# Fitting an antibody to a response regulator domain

A phenylalanine sits on a helix of this target, with a proline beside it and a run of methionines and acidic residues further along. That patch, on a response regulatory domain-containing protein from Pseudomonadota, was the site for an antibody Fv.

Target: MRILLVDDDPFMLSMLADMLEDLGQLNVRSESDARQALLVLPQYRPDLLVCDLSMPEMDGIEFLRKAADSHFGGTVALLSGMDAGIRQAAETLARAHGLTLLGTIAKPATPAALAELLTQAAARRAG

Starting antibody: VH: EVQLQESGPSLVKPSQTLSLTCSVTGVSIENKLPNWIRKFPGNKFEYMGYISDSGSTKYNPSLKSRISFTRDTSKNQFYLKLNSVTTEDTATYYCAILPTPIWGAGTTVTVSS VL: DVVMTQSPVSLPVSLGDQASISCRSSQSLLKYFAQIYLHWFLQKPGQSPKLLIYKASRRKSGVPDRFSGSGSGTDFTFKISRVEAEDLGVYFCFQTLEAPVTFGGGTKLEIK

Predicted starting complex, target first:
């Protein structure tokens, strides 16, 4: 399973990658620049895209819209703060743009939540 | 099996530029977060900063005007430059990969005329 | 910045004693992920730092089981169940949750 992580905070990316490695994921790529991540999508072709919603130059909703415009065919999970209203709006917009959304993970993210997400992503690959 | 090794001069004169190299084996730095840390005489540690996957840097504000980091993923190396050194920059310099820490052995740099 | 407060500054022991070192962070280390990026290392004179415990409670490979770490949130403890002569030196906690990485002030473990 190829995983692409997108978050403007490099320390956040390194912690998330560390957690995924602990869960046995060996094919993880991190991008701290949303525009670079869009260029990487068609070449890396991730099975799972994990995107933070709070990016200052290009927010996560705008990123997802552009990913959908480039016909991203994998699954998406969103990382967000504790504001349930913002998470719900992001889910609605992602679905409206035709992305396969597995859900959102509230911060702080747990290994159990990530493990469940990985199970769902793997089931979608097999199906 | 992941190893980090610092290299560079052991003695630098005041006002000159200190340049250090961290060579990494056992893992590619492409998706890792390279960091520099130094230890002063007296067991005081100071975080110096990081360089990201995009080449962006974050420096300790006390060093920001004098420090720069670069990296070369094809050589699996990353680098520290510290300008205008004084005797207060005498320290053991460590490179590290974080957040699960892997440290280099350290290289001691003395700033002295 | 996350301030790390470590106590005691000096811990005199007899060989075979239990040793306990406290580390407190000014902010919860569960801020973004439910993993704790709080680590413990030993510094001996003339040697490189030796990582003993990472992520609060995980013992690094090759580290004897007399070393342990515990805690969550803001309060962390490092223990040696039976101190041996090779354990003497200065112990530090540090956090890698966010930049700047910050360190405790150190605890010198020494013979009474």
């Amino acid at each position: 399973m190829r995983i692409l992580l997108v978050d403007d905070d490099p320390f956040m990316l390194s912690m998330l990658a560390d957690m995924l490695e602990d869960l046995g994921q060996l094919n993880v790529r991190s991008e701290s620049d949303a525009r670079q991540a869009l260029l990487v999508l068609p070449q890396y072709r991730p099975d799972l895209l994990v995107c933070d919603l709070s990016m200052p130059e290009m927010d996560g909703i705008e990123f997802l819209r552009k990913a959908a415009d480039s016909h991203f065919g994998g699954t998406v999970a969103l990382l967000s703060g504790m504001d349930a209203g913002i998470r719900q709006a992001a889910e609605t917009l992602a679905r409206a743009h035709g992305l396969t959304l597995l859900g959102t993970i509230a911060k702080p993210a747990t290994p159990a939540a990530l493990a469940e997400l990985l199970t769902q992503a793997a089931a979608r690959r097999a199906g | 099996e992941v190893q980090l090794q610092e290299s560079g001069p052991s003695l630098v004169k005041p006002s000159q530029t200190l340049s250090l190299t961290c060579s990494v084996t056992g893992v590619s730095i492409e998706n890792k977060l390279p960091n520099w840390i130094r230890k002063f005489p007296g067991n005081k540690f100071e975080y110096m900063g990081y360089i990201s996957d995009s080449g962006s840097t974050k420096y300790n504000p006390s060093l920001k005007s004098r420090i720069s980091f670069t990296r070369d993923t094809s050589k699996n190396q990353f680098y520290l430059k510290l300008n205008s050194v004084t005797t207060e920059d005498t320290a053991t310099y460590y490179c590290a990969i974080l957040p699960t820490p892997i440290w280099g052995a350290g290289t001691t740099v003395t700033v002295s005329s | 910045d996350v301030v790390m407060t470590q106590s005691p500054v000096s811990l005199p022991v007899s060989l075979g004693d239990q040793a306990s070192i406290s580390c407190r962070s000014s902010q919860s280390l569960l801020k973004y992920f439910a993993q704790i990026y709080l680590h413990w290392f030993l510094q001996k004179p003339g040697q490189s730092p030796k990582l003993l415990i990472y992520k609060a409670s995980r013992r690094k490979s090759g580290v004897p089981d007399r070393f342990s770490g515990s805690g969550s949130g803001t309060d962390f403890t490092f223990k040696i169940s039976r101190v041996e002569a090779e354990d003497l030196g200065v112990y530090f906690c540090f956090q890698t949750l966010e930049a700047p990485v910050t360190f405790g002030g150190g605890t010198k473990l020494e013979i009474k």

Every structure and binding effect here was computed from a model of the interface, and none was measured. Each variant was made from the current lead, initially the starting antibody. Numbering runs sequentially along each chain, and antibody residues are marked heavy or light.

## 1. Light Glu98

Changing light glutamate 98 to tyrosine left predicted binding level with the current lead. Both side chains only grazed target Phe11, so the ring found no new packing.

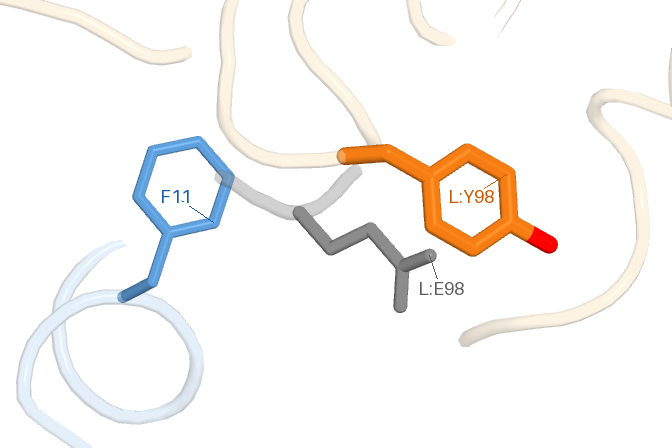
Light glutamate 98 to tyrosine beside target Phe11, with the old side chain gray, the new one orange and the target blue. Only one of the repeated predictions is pictured each time, with dashes for its possible hydrogen bonds; the description keeps to bonds found in a majority of the models.

## 2. Heavy Leu33, light Phe33

Heavy leucine 33 to valine, with light phenylalanine 33 to leucine, appeared to have no effect on modelled binding. The valine lost target Ser14, but the new leucine kept all the ring's packing partners, including target Met12, Met15 and Met19. An aromatic ring seemed dispensable there.

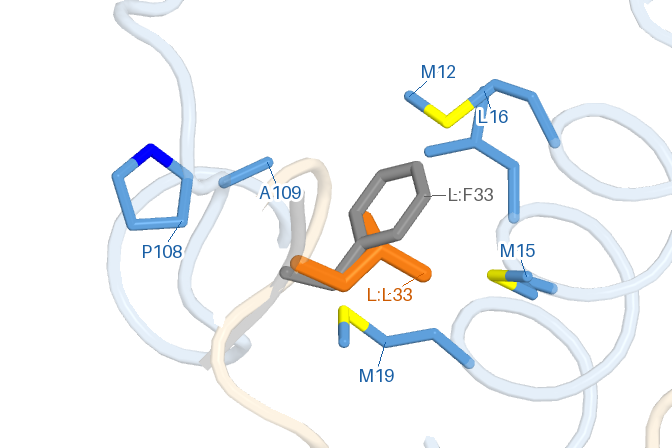
Light phenylalanine 33 to leucine among target Met12, Met15, Leu16 and Met19.

## 3. Heavy Lys32 and Asp53

Heavy lysine 32 to tyrosine and heavy aspartate 53 to asparagine conferred weaker predicted binding than the current lead's. Heavy 32 only brushed target Glu21 either way. Asparagine removed a like charge near target Glu31, but traded hydrogen bonds with target Ser32 for one to the Ser30 backbone, possibly a poor exchange.

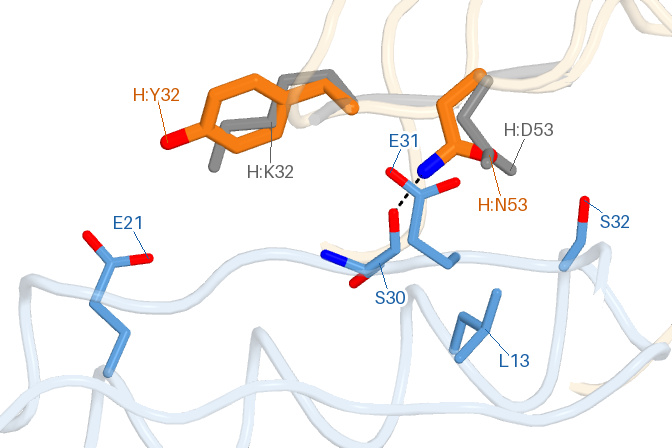
Heavy aspartate 53 to asparagine and lysine 32 to tyrosine near target Glu21, Ser30, Glu31 and Ser32.

## 4. Light Glu98

For light glutamate 98 to aspartate, the computed outcome was flat. The shorter acid, like the longer, hardly reached target Phe11.

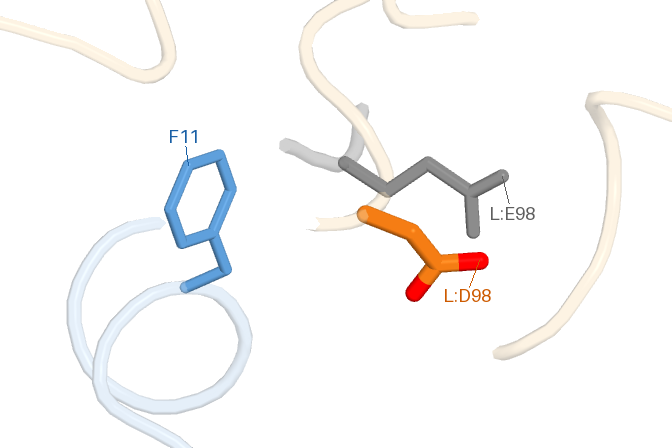
Light glutamate 98 to aspartate beside target Phe11.

## 5. Heavy Leu33, light Tyr37

Heavy leucine 33 to isoleucine and light tyrosine 37 to arginine made the antibody less sticky in the model. Arginine formed a salt bridge with target Asp18 but lost tyrosine's hydrogen bond to the Met15 backbone. Isoleucine, branching nearer its backbone, let go of target Phe11 and Ser14. Either mutation could have been responsible.

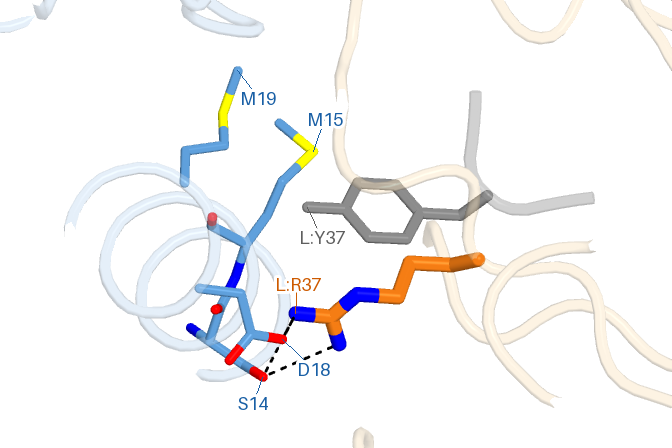
Light tyrosine 37 to arginine near target Met15 and Asp18.

## 6. Heavy Leu98, light Glu98

With heavy leucine 98 to glycine and light glutamate 98 to lysine, the antibody was predicted to bind far more weakly. It could not be placed reliably on the target. Both original residues made only marginal contact, so the contacts do not explain this, though glycine may have loosened heavy CDR3.

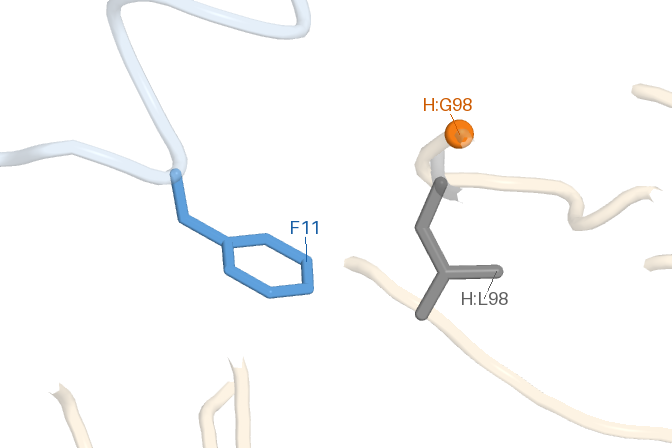
Heavy leucine 98 to glycine near target Phe11, overlaid on the earlier pose.

## 7. Light Tyr32 and Ala99

Light tyrosine 32 to leucine and light alanine 99 to glycine placed predicted binding below the current lead. Leucine still touched target Met12, but the backbone hydrogen bond to target Ala109 disappeared. Glycine removed the methyl group resting against target Phe11. New contacts with target Ser30 apparently did not compensate.

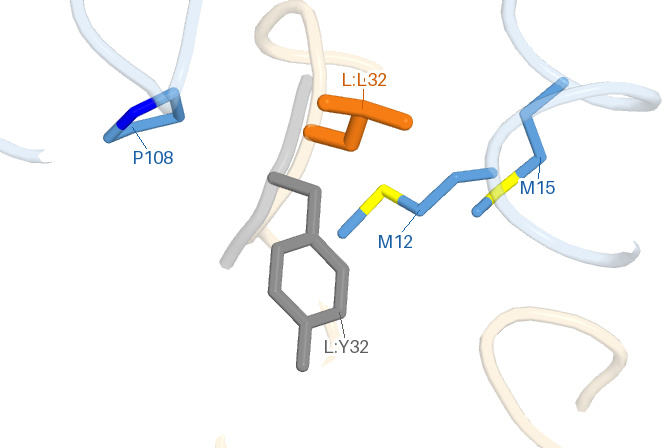
Light tyrosine 32 to leucine near target Met12, Met15 and Pro108.

## 8. Light Glu98 and Ala99

Light glutamate 98 to glutamine and light alanine 99 to glutamine appeared to improve modelled binding, and this variant became the current lead. Light Gln98 stayed peripheral, while light Gln99 lay against target Phe11 as alanine had. A longer side chain may cover that ring better, but neither glutamine was tested alone, and packing elsewhere showed both gains and losses.

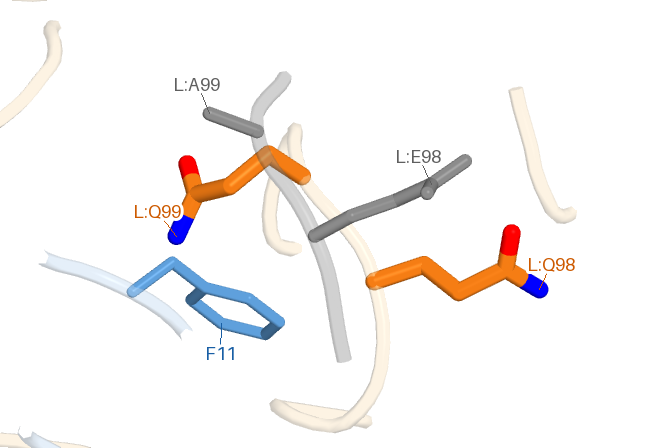
Light alanine 99 to glutamine and glutamate 98 to glutamine beside target Phe11.

## 9. Heavy Leu33 and Asp53

Judged against the new lead, heavy leucine 33 to valine and heavy aspartate 53 to arginine greatly diminished predicted binding. Arginine left target Ser32 for a salt bridge with Glu21, and valine lost its predecessor's hold on target Pro10 and Phe11. Since valine was tolerated in variant 2, arginine was the likelier cause.

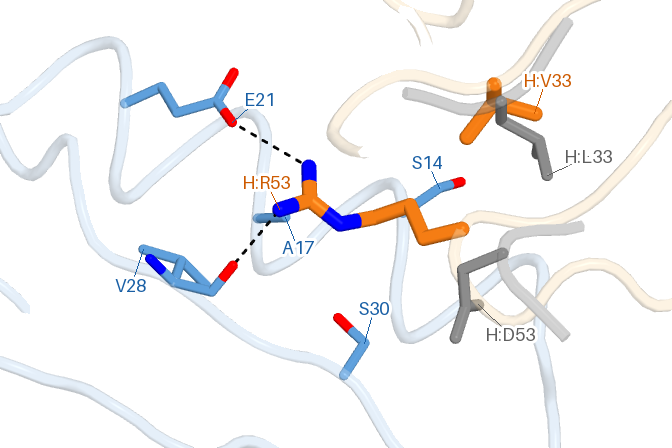
Heavy aspartate 53 to arginine and leucine 33 to valine near target Ser14, Ala17, Glu21 and Val28, with the old antibody overlaid on the new pose.

## 10. Heavy Ser54 and Thr100

The computed outcome of heavy serine 54 to methionine plus heavy threonine 100 to glutamine was negative. The two small hydroxyl residues had hydrogen-bonded to target Ser32 and Asp18, respectively. Both bonds vanished, and methionine's contact with target Asp33 seemed an inadequate substitute.

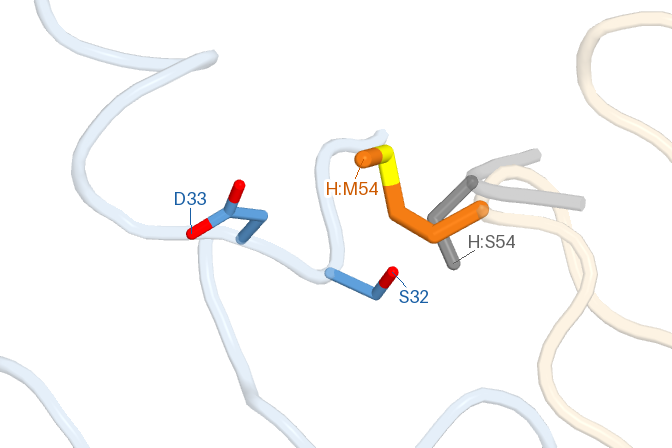
Heavy serine 54 to methionine near target Ser32 and Asp33.

## 11. Heavy Ser56, light Tyr37

Heavy serine 56 to leucine and light tyrosine 37 to asparagine loosened the antibody's predicted grip. Heavy 56 had little contact to lose. The short asparagine kept target Met15 but no longer reached Asp18, which probably mattered more.

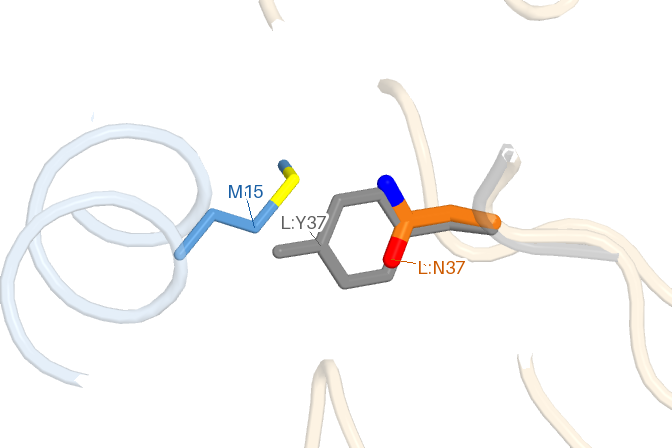
Light tyrosine 37 to asparagine beside target Met15, with the old antibody overlaid on the new pose.

## 12. Heavy Thr100

With heavy threonine 100 to isoleucine, the antibody was expected to bind about as strongly as the current lead. Packing against target Asp18 replaced the hydrogen bond, suggesting that this bond was not essential.

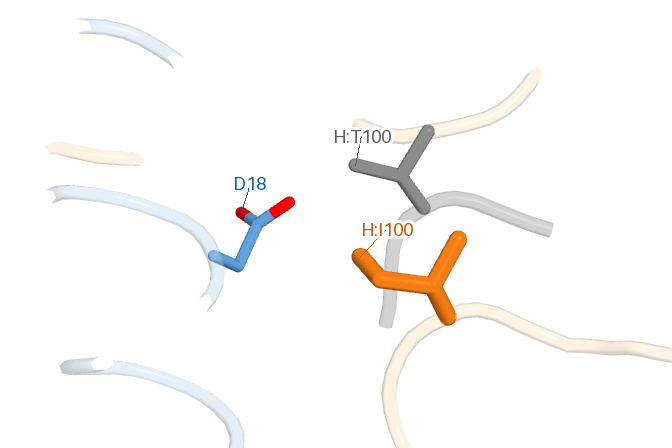
Heavy threonine 100 to isoleucine beside target Asp18.

## 13. Heavy Pro99, light Lys55

Heavy proline 99 to tyrosine and light lysine 55 to histidine put predicted binding far below the current lead, with no dependable model of the complex. Proline had nestled against target Ser14, Met15 and Asp18, while lysine formed salt bridges with target Asp18 and Asp22. Tyrosine may have been too bulky, and a mostly neutral histidine would poorly replace that charge.

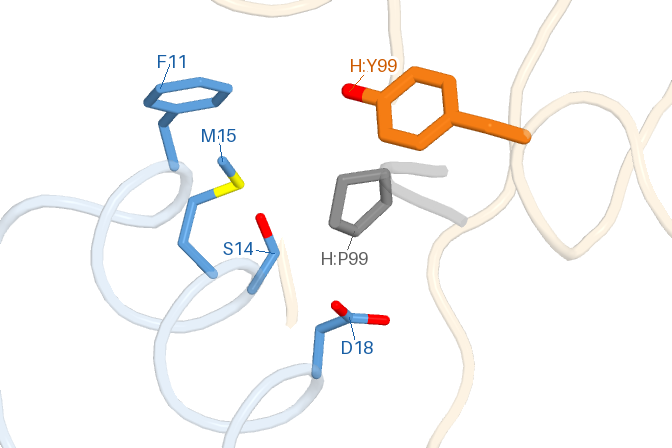
Heavy proline 99 to tyrosine near target Phe11, Ser14, Met15 and Asp18, overlaid on the earlier pose.

## 14. Heavy Asp53

Heavy aspartate 53 to glutamine appeared to impair modelled binding. The longer side chain abandoned target Ser32 for Pro10, Leu13 and Ser14. All three replacements tried here lost the Ser32 hydrogen bonds, which suggests they outweighed any repulsion from target Glu31.

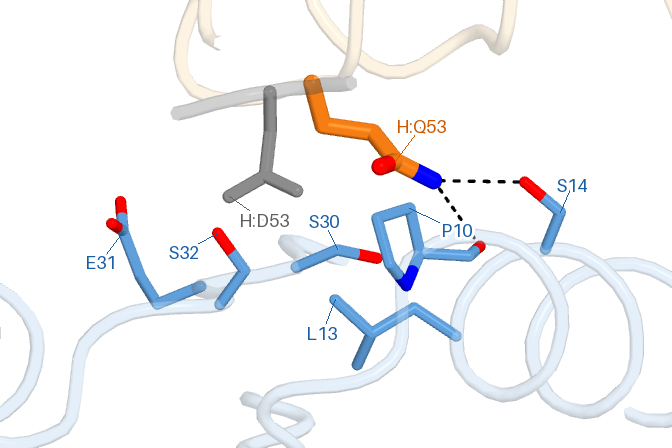
Heavy aspartate 53 to glutamine among target Pro10, Leu13, Ser14, Glu31 and Ser32.

## 15. Light Tyr32 and Arg58

Light tyrosine 32 to glycine and light arginine 58 to lysine conferred much weaker predicted binding. Lysine kept the charge but lost the salt bridge to target Asp22, perhaps through shorter reach. Light Tyr32 only skimmed target Pro108 in this lead, so any harm from glycine may have come through loop flexibility.

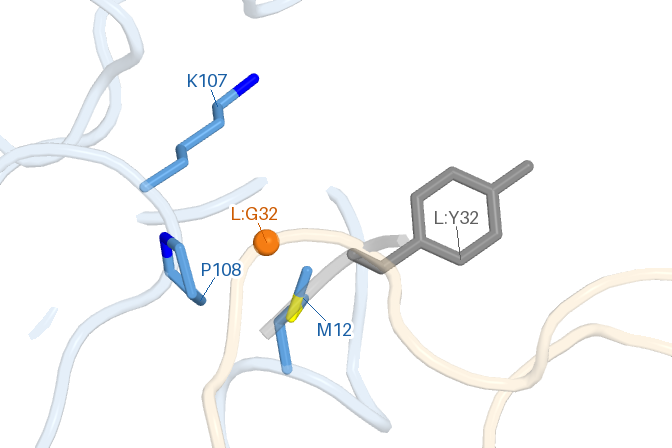
Light tyrosine 32 to glycine near target Met12, Lys107 and Pro108, with the old antibody overlaid on the new pose.

## 16. Light Leu97

For light leucine 97 to threonine, the computed outcome was positive, and the mutation joined the current lead. Both residues only brushed target Phe11 and Met15, so direct contact does not explain the gain. The effect may have been indirect, as light Tyr32 regained target Met12 and light Phe33 regained target Met19 and Ala109.

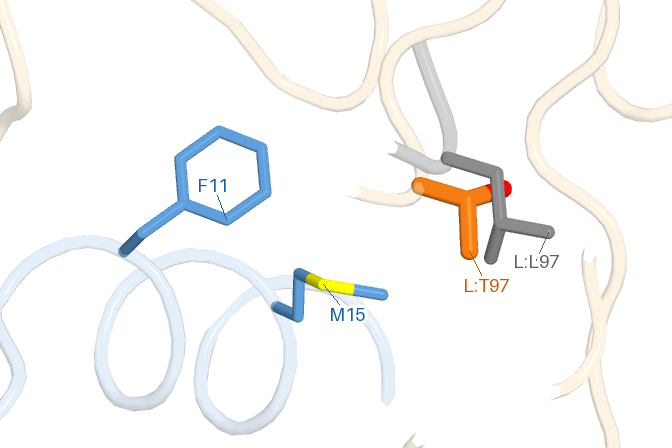
Light leucine 97 to threonine near target Phe11 and Met15.

## 17. Light Phe33 and Ala34

Light phenylalanine 33 to isoleucine and light alanine 34 to glycine made the antibody stickier in the model, and both were kept. Isoleucine narrowed the ring's packing to target Met15 and Met19. Glycine lost target Thr110 but preserved the backbone hydrogen bond with Ala109. The smaller residues may have let the antibody seat better, since light Tyr37 recovered its bond to the target Met15 backbone and heavy Tyr50 again met target Phe11.

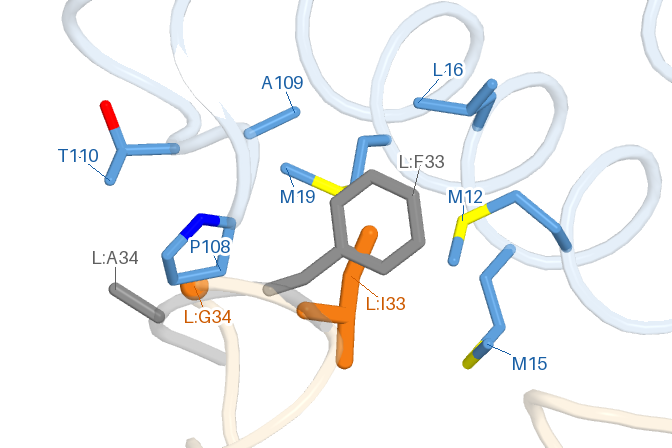
Light phenylalanine 33 to isoleucine and alanine 34 to glycine near target Met15, Met19, Ala109 and Thr110.

## What this target wants

Variant 17 was the best design, with a confidently modelled interface and far better predicted binding than the start. It carried light Ile33, Gly34, Thr97, Gln98 and Gln99, with the heavy chain unchanged.

Final antibody: VH: EVQLQESGPSLVKPSQTLSLTCSVTGVSIENKLPNWIRKFPGNKFEYMGYISDSGSTKYNPSLKSRISFTRDTSKNQFYLKLNSVTTEDTATYYCAILPTPIWGAGTTVTVSS VL: DVVMTQSPVSLPVSLGDQASISCRSSQSLLKYIGQIYLHWFLQKPGQSPKLLIYKASRRKSGVPDRFSGSGSGTDFTFKISRVEAEDLGVYFCFQTTQQPVTFGGGTKLEIK

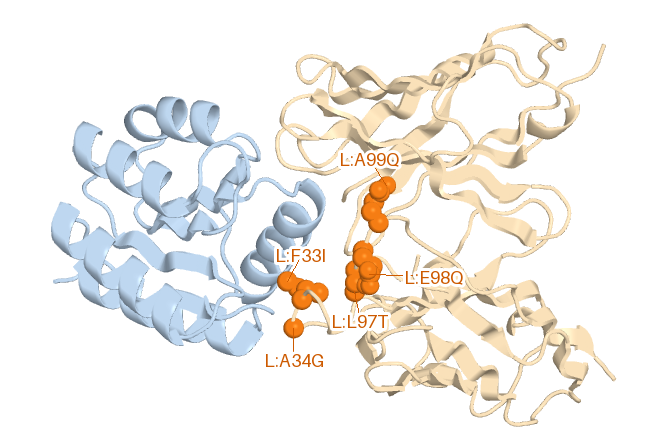
The final complex, with the target pale blue, the antibody pale orange and mutated side chains as orange spheres.

The predictions favor covering the helix's hydrophobic face: heavy Leu33 and Tyr50 over target Pro10 and Phe11, compact heavy Pro99 against target Met15, and a medium-sized hydrophobic residue at light 33 against target Met15 and Met19. Near target Phe11, they favor threonine at light 97 and the glutamine pair at light 98 and 99.

The surrounding polar residues appear to want partners of the right reach. Light Lys55 and Arg58 supply positive charge to the target's Asp18 and Asp22 patch, light Tyr37 spans target Met15 and Asp18, short heavy Asp53 holds target Ser32, and the light 34 backbone pairs with target Ala109.

The predictions argue against replacing heavy Asp53. Less certainly, because those mutations came in pairs, they also discourage replacing light Tyr37, Lys55 or Arg58, adding bulk at heavy 54 or 99, and putting glycine at heavy 98 or light 32.